Student: The target is an antibiotic biosynthesis monooxygenase from Nevskiaceae. What is its binding site like?

Tutor: It spans helices, strands and loops, mixing aromatic and aliphatic side chains with polar and charged ones. All structures and binding effects here are computed, so experiments might show otherwise.

Student: Here is the target: MASASVHPPASLSDAAAPQFAVLYQWSVKPGEVRNFVAAWTELTERIRVRFGSGGSRLHRSMQGTWIAYAQWPSQAASEAMSELLSQEGPLDPALRDRFLATIDDTWAPVLLSVHKDLLS

And the starting minibinder, of 71 residues: QPPPLPSLKISRDELEAMLAGDEDAIRRYAARDEEETGPPSGASDEELLRRLSRFFIFFGFSPAFRRVRRR

In silico complex, binder last:
Amino acid sequence: MASASVHPPASLSDAAAPQFAVLYQWSVKPGEVRNFVAAWTELTERIRVRFGSGGSRLHRSMQGTWIAYAQWPSQAASEAMSELLSQEGPLDPALRDRFLATIDDTWAPVLLSVHKDLLS
Amino acid sequence: QPPPLPSLKISRDELEAMLAGDEDAIRRYAARDEEETGPPSGASDEELLRRLSRFFIFFGFSPAFRRVRRR
């Protein structure tokens, strides 16, 4: 390609970088941190395998809440998951219930358009 | 102390009702979301439902969510 603006392949740039991300936040019941992390991990891997999410990182904030960063190849990909789950219910109701049993509060997710990605 | 990622806080009871597809709970959340964040871009039912679907993406919610979406 003589010009850097050409899409050889447009798919190359789409496949290489996430374009959408979500931040989640919870508080975890005292004594439930191990159970929370285990359930979060299993749920997150199920979502990655089933729906092709782009990866996630779980953090404990300095205030003691828990924040997960989850990225997606596109907003449309994450919305396709939401549509399927709204039609069919949770992938694993027992796993979802185990996760819910570990938390007290949840916060509305924050939706992000990835503007510049220097993570790699 | 405010949380490090400020957004609408949802109690466990509210979350459980929304997960079960309680239409009143879902609409109360949507109204709170609009008050806190201002009108969505486009100011449409589709945009409001997109805001609600962010919340459901992680947990896998009941089919009743579709009925709220349609009104």

Each design modifies the best binder so far, the parent. What does p.Leu5Phe/p.Ser7Glu/p.Leu8Val do?

Tutor: It ranks worse. In the parent, loop residue Leu5 rests against target Leu23, Gln25, Ile67 and Val110, while binder Ser7 and Leu8 hydrogen-bond to the backbone of target Ala108. The variant cannot be placed reliably, so its contacts are unknown.

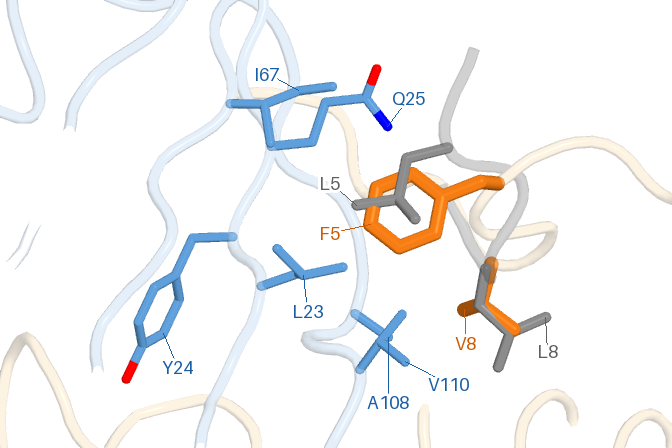
Binder p.Leu5Phe/p.Leu8Val, old side chains gray and new orange, with target Leu23, Gln25, Ile67 and Ala108 in blue. These views use one predicted model apiece and draw its polar contacts as dashes; only those that persist from model to model count as bonds in the text.

Student: What about p.Ile10Met/p.Arg54Val/p.Phe58Gly?

Tutor: This is expected to reduce affinity. The parent's Phe58, on helix 3, nestles among target Tyr24, Trp26, Ile47 and Phe99; its Ile10 and Arg54 meet target Thr106 and Leu111, respectively. Glycine would presumably leave that hydrophobic pocket empty, but the new arrangement is uncertain and no replacement is isolated.

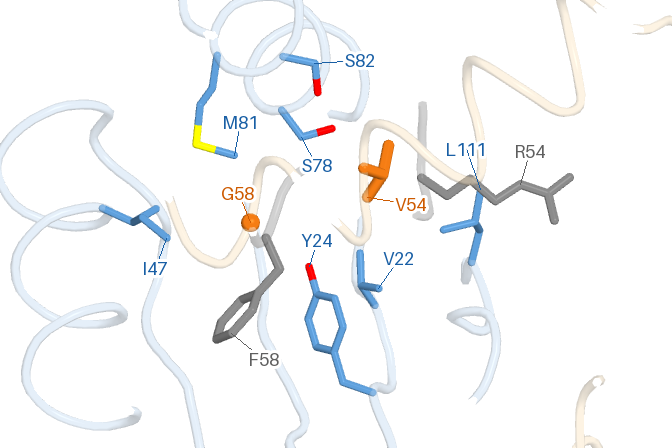
Binder p.Arg54Val/p.Phe58Gly with target Tyr24, Ile47 and Leu111.

Student: And p.Ser7Glu alone?

Tutor: It underperforms in silico. Binder Ser7 hydrogen-bonds to the backbone of target Ala108, and a longer, charged glutamate may be unable to stand in for its hydroxyl. No dependable structure is available to confirm that.

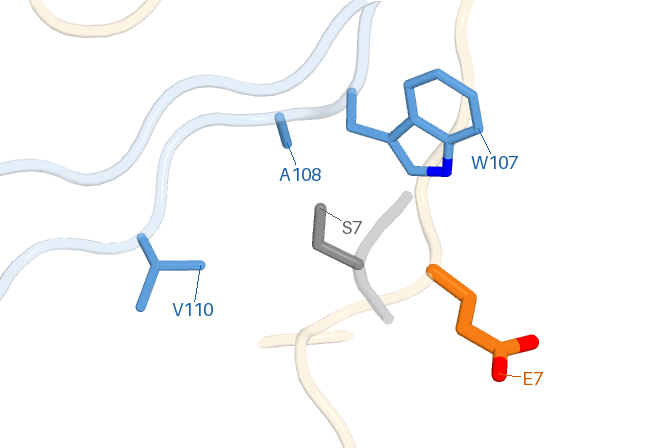
Binder p.Ser7Glu with target Trp107, Ala108 and Val110.

Student: How does p.Glu35Ala/p.Phe55Leu/p.Ile57Gln fare?

Tutor: It ranks better and becomes the parent. On helix 3, Gln57 keeps isoleucine's contact with target Met81 and adds hydrogen bonds to target Tyr24, Ser78 and Ser82, whose hydroxyls suit an amide. Binder Leu55 only grazes target Ala108 and Pro109, where phenylalanine sat snugly, and binder position 35 has no lasting contact either way. The new bonds plausibly help, though credit belongs to the set.

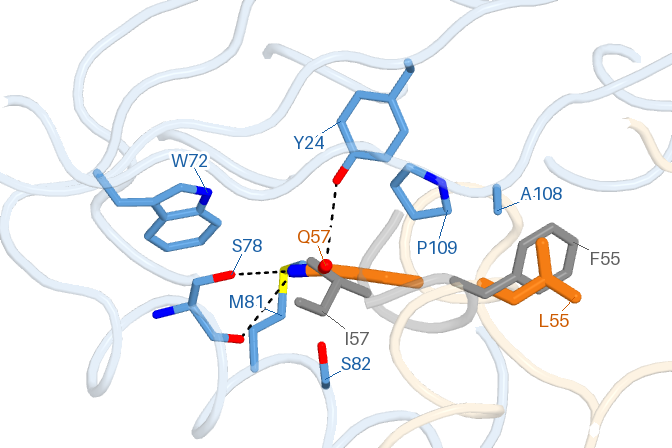
Binder p.Phe55Leu/p.Ile57Gln with target Tyr24, Ser78, Ser82 and Pro109.

Student: What happens with p.Ile10Arg/p.Arg12His/p.Phe58Tyr?

Tutor: It is far less likely to bind, by the model. The parent's Ile10 pairs backbones with target Thr106, and its Arg12, on helix 1, bonds to the backbone of target Leu100, Ile103 and Asp104. Tyrosine at binder position 58 might force a hydroxyl into a greasy pocket, but without a credible placement the cause stays open.

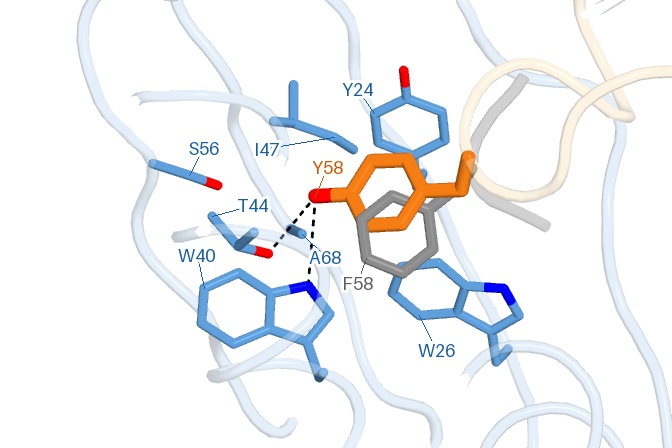
Binder p.Phe58Tyr with target Tyr24, Trp26, Trp40 and Ile47.

Student: And p.Ile10Val/p.Arg54Tyr?

Tutor: The pair is expected to enhance affinity and is carried forward. Binder Val10 preserves the backbone bond to target Thr106. Binder Tyr54 trades arginine's salt bridge with target Glu79 for a hydrogen bond, and lies against target Phe20 as well as Leu111. Binder Arg50 takes over the salt bridge, so the design seems to gain aromatic packing while keeping a charge pair.

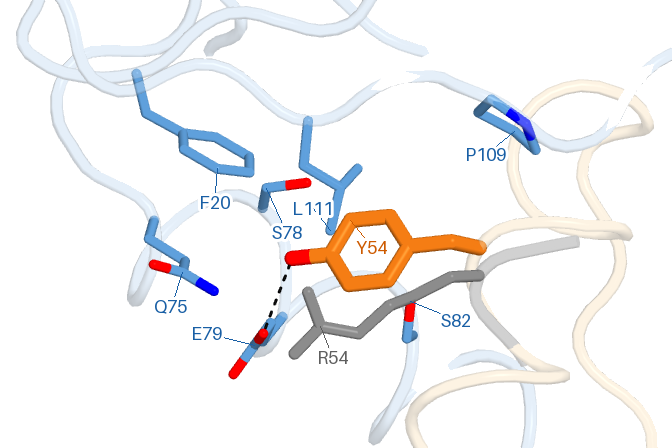
Binder p.Arg54Tyr with target Phe20, Glu79 and Leu111.

Student: What comes of p.Leu8Asn/p.Arg12Gln/p.Ala64Glu?

Tutor: It is computed to be unfavorable. Binder Gln12 removes a like charge near target Lys29 but loses arginine's bond to the backbone of target Ile103, perhaps a poor trade. Binder Asn8 retains its backbone bond, and position 64 still only brushes target Ser86. The binder's Pro3 and Pro4 also lose contacts.

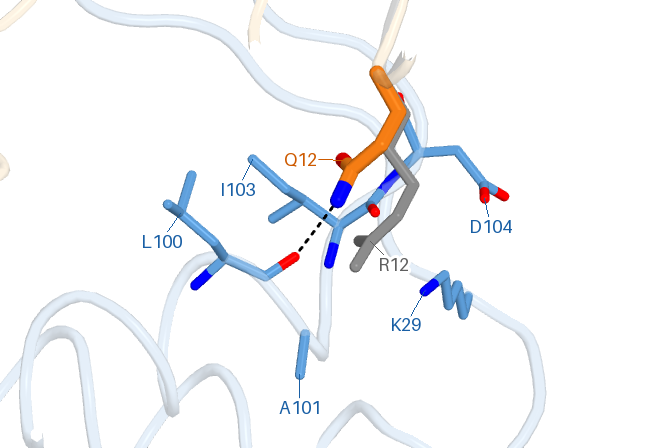
Binder p.Arg12Gln with target Lys29, Leu100 and Ile103.

Student: How about p.Ser7Glu/p.Phe59Gln?

Tutor: That ranks far worse. Binder Phe59, on helix 3, contacts target Arg96, Phe99, Leu100 and Ile103; glutamine keeps only Arg96, apparently too polar for the hydrophobic patch. Binder Glu7 loses the bond to target Ala108 and is unfavorable alone in the starting binder, so both may contribute.

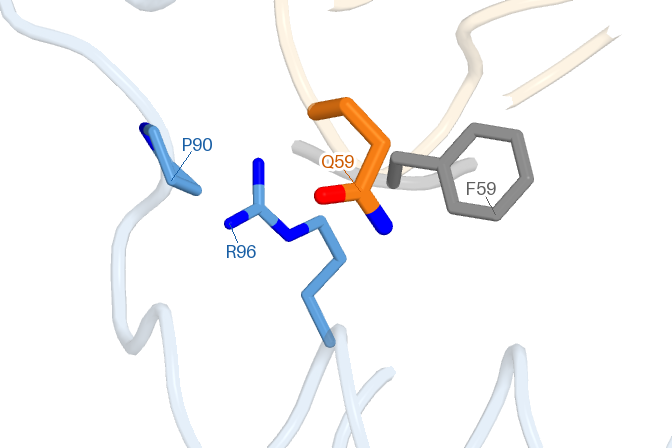
Binder p.Phe59Gln, the parent overlaid on the new pose, with target Pro90 and Arg96.

Student: What does p.Gln57Ile/p.Phe61Pro/p.Ser62Pro give?

Tutor: It ranks about the same, so the parent stays. Binder Ile57 gives up glutamine's hydrogen bonds. In the following loop, position 61 shifts from target Pro90 to Leu85, Ser86 and Gly89, while binder Pro62 lets go of target Ser82 and Leu85. Added contacts from binder Arg12 and Tyr29 may offset the losses.

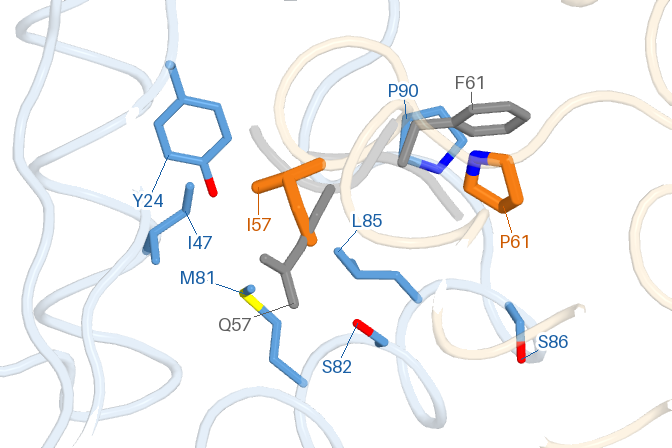
Binder p.Gln57Ile/p.Phe61Pro with target Tyr24, Met81, Leu85 and Pro90.

Student: And p.Val10Ala/p.Gln57Arg/p.Phe58Leu?

Tutor: Affinity is expected to fall sharply. No trustworthy complex emerges, so the reasons are conjecture: arginine may not fit the hydroxyl cluster around binder Gln57, and leucine may underfill the pocket around binder Phe58.

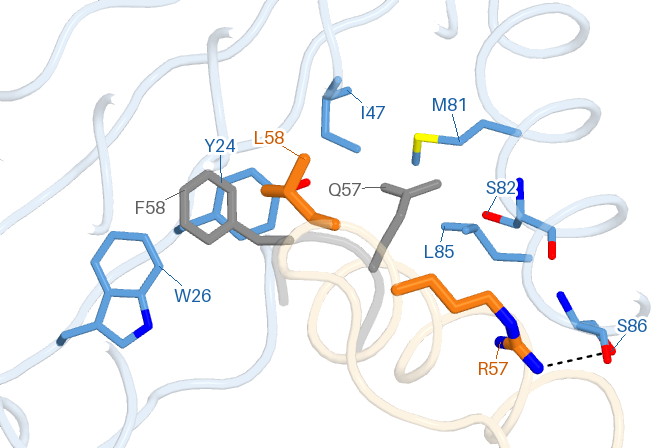
Binder p.Gln57Arg/p.Phe58Leu with target Tyr24, Trp26, Met81 and Ser82.

Student: What of p.Leu8Met/p.Arg12Gln/p.Leu55Asn?

Tutor: In silico, it underperforms the parent. Binder Met8 keeps its backbone bond, but Gln12 again misses target Ile103, and binder Asn55 sets a polar group against target Pro109. The binder's Pro3 and Pro4 lose contacts too, leaving several possible causes.

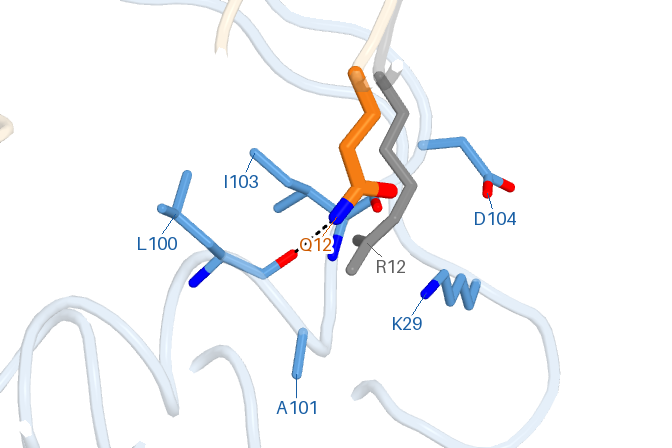
Binder p.Arg12Gln with target Leu100, Ile103 and Asp104.

Student: How does p.Leu5Pro/p.Ser7Ala/p.Arg50Asn compare?

Tutor: It is computed to be strongly unfavorable. Binder Pro5 loses leucine's hydrophobic contacts and backbone bond to target Gln25. Binder Ala7 touches target Trp107 but has no hydroxyl for Ala108, and neutral binder Asn50 forfeits the salt bridge to target Glu79. Any of these could matter.

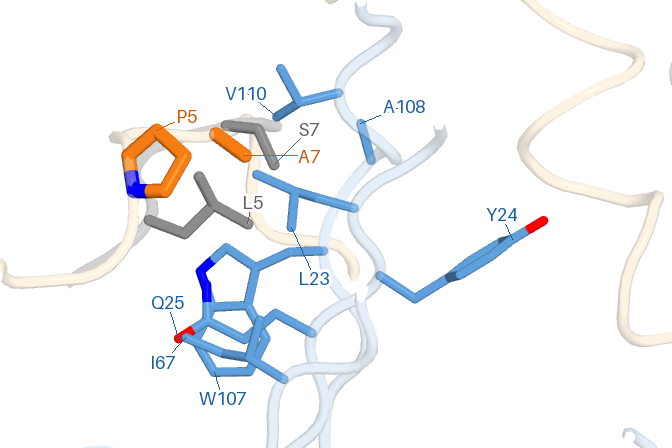
Binder p.Leu5Pro/p.Ser7Ala with target Gln25, Trp107 and Ala108.

Student: What about p.Gly60Pro/p.Ser62Pro?

Tutor: By the model, it is less likely to bind. Binder Gly60 has a backbone bond to target Leu91; proline, which lacks an amide hydrogen, leans on target Arg96 instead. Binder Pro62 loses serine's bond to the backbone of target Ser82.

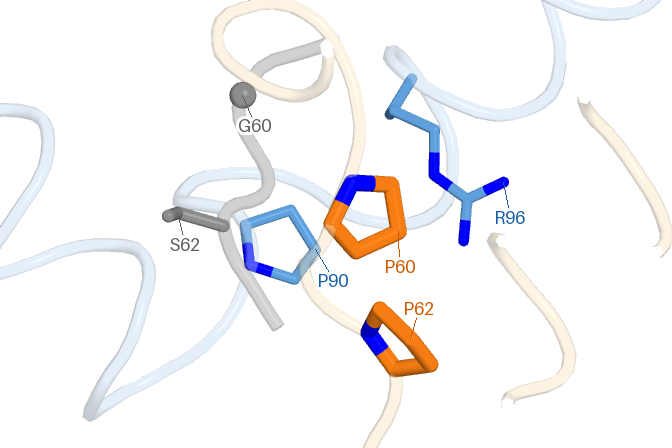
Binder p.Gly60Pro/p.Ser62Pro, the parent overlaid on the new pose, with target Pro90 and Arg96.

Student: And p.Ser62Pro by itself?

Tutor: It outperforms the parent in silico and takes its place. Binder Pro62 has no persistent target contact, so local contacts do not explain the gain; it may stiffen the loop usefully. Elsewhere, binder Val10 gains contact with target Thr106, and binder Arg12 with target Leu100 and Asp105, while binder Pro3 and Pro4 lose contacts. The comparison points to Pro60 as the previous design's liability.

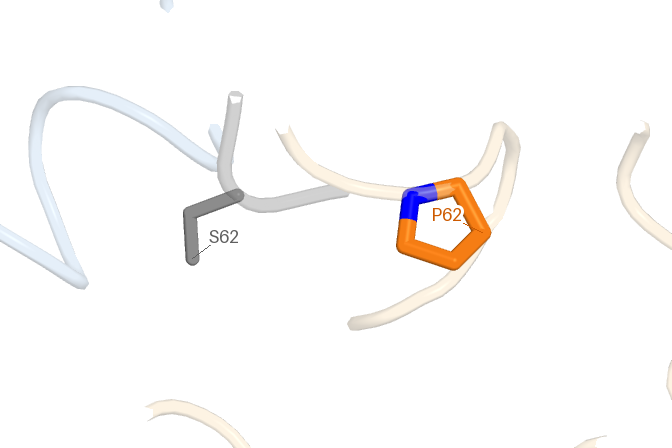
Binder p.Ser62Pro, the parent overlaid on the new pose, with no target residue near enough to draw.

Student: What does p.Leu8Val/p.Gly60Pro do?

Tutor: It ranks much worse. Binder Val8 keeps the backbone bond to target Ala108, and binder position 60 still just skims target Arg96, so these contacts explain little. Binder Phe58 loses target Ile47, possibly because proline restricts the backbone just after helix 3.

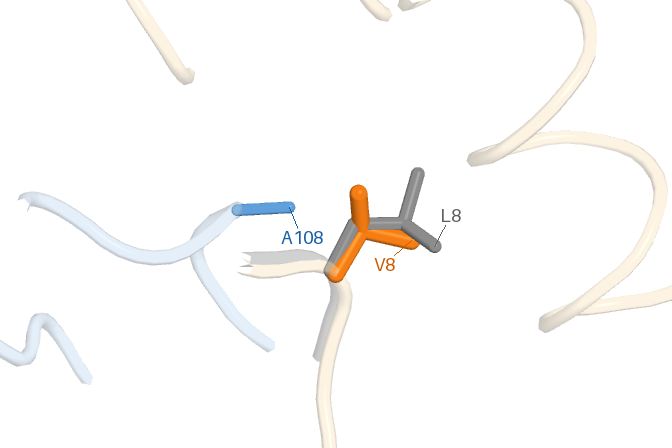
Binder p.Leu8Val with target Ala108.

Student: And p.Leu15Tyr/p.Gly60Asp/p.Arg66Ile?

Tutor: This is expected to reduce affinity greatly. Binder Asp60 gains a salt bridge to target Arg96, but binder Phe59 loses its backbone bond to that residue. The bulkier binder Tyr15 scarcely meets target Thr106, binder Ile66 leaves target Ser86, and binder Arg12 and Leu19 lose packing against target Leu100. The charge pair apparently cannot compensate.

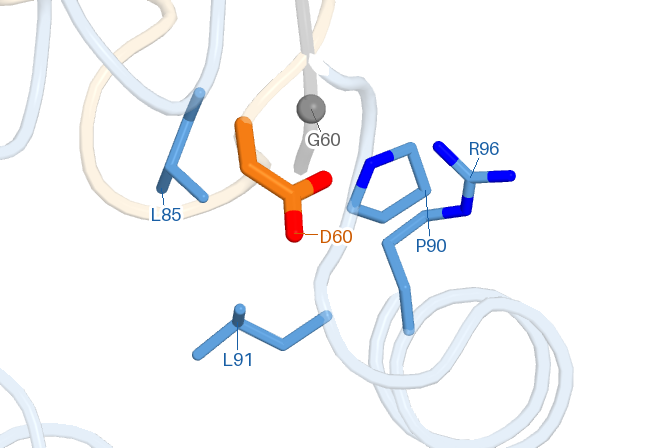
Binder p.Gly60Asp with target Pro90, Leu91 and Arg96.

Student: How does p.Pro4Ala/p.Gly60Pro fare?

Tutor: It underperforms by a wide margin in silico. Binder Ala4 makes glancing contacts where proline had no steady ones. Binder Pro60 settles against target Gly89 and Pro90, while binder Phe59 loses its hold on target Thr106 and its bond to target Arg96. Glycine may allow a turn that proline and aspartate both disturb.

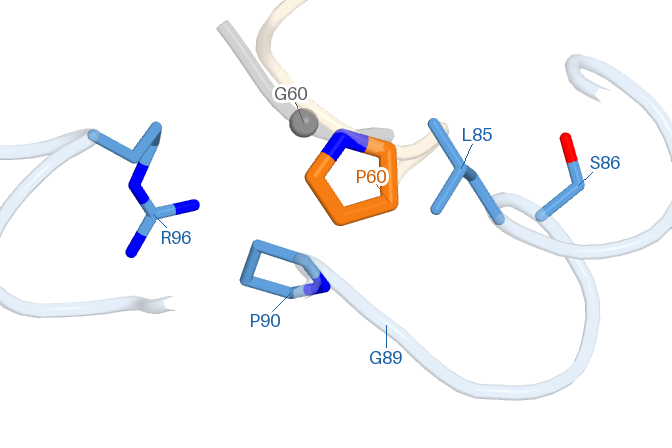
Binder p.Gly60Pro with target Gly89, Pro90 and Arg96.

Student: Which design is best overall?

Tutor: The one carrying p.Ile10Val/p.Glu35Ala/p.Arg54Tyr/p.Phe55Leu/p.Ile57Gln/p.Ser62Pro. It ranks far better than the start, and its interface is predicted with confidence.

Its sequence is: QPPPLPSLKVSRDELEAMLAGDEDAIRRYAARDEAETGPPSGASDEELLRRLSYLFQFFGFPPAFRRVRRR

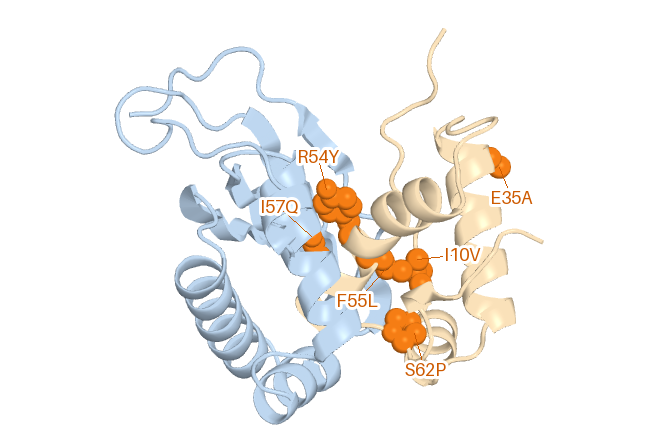
The final complex, target pale blue and binder pale orange, with side chains that differ from the start as orange spheres.

Student: So what does this target want from a binder?

Tutor: The predictions favor hydrophobic anchors on helix 3: Phe58 in the pocket lined by target Tyr24, Trp26, Trp40 and Ile47, and binder Phe59 against target Phe99, Leu100 and Ile103. Beside them, they favor an amide at binder position 57 for the target's hydroxyls, tyrosine at 54 for target Phe20 and Glu79, and a positive charge at binder position 50. They also favor backbone pairing of binder positions 8, 10 and 12 with target Ala108, Thr106 and Asp104, with arginine at 12, and a binder loop with glycine at 60 and proline at 62.

They disfavor glutamate at binder position 7 and proline at 60. Designs that replace Phe58 or Arg12, make position 59 polar or put aspartate at 60 also rank lower, though that evidence comes only from combined replacements.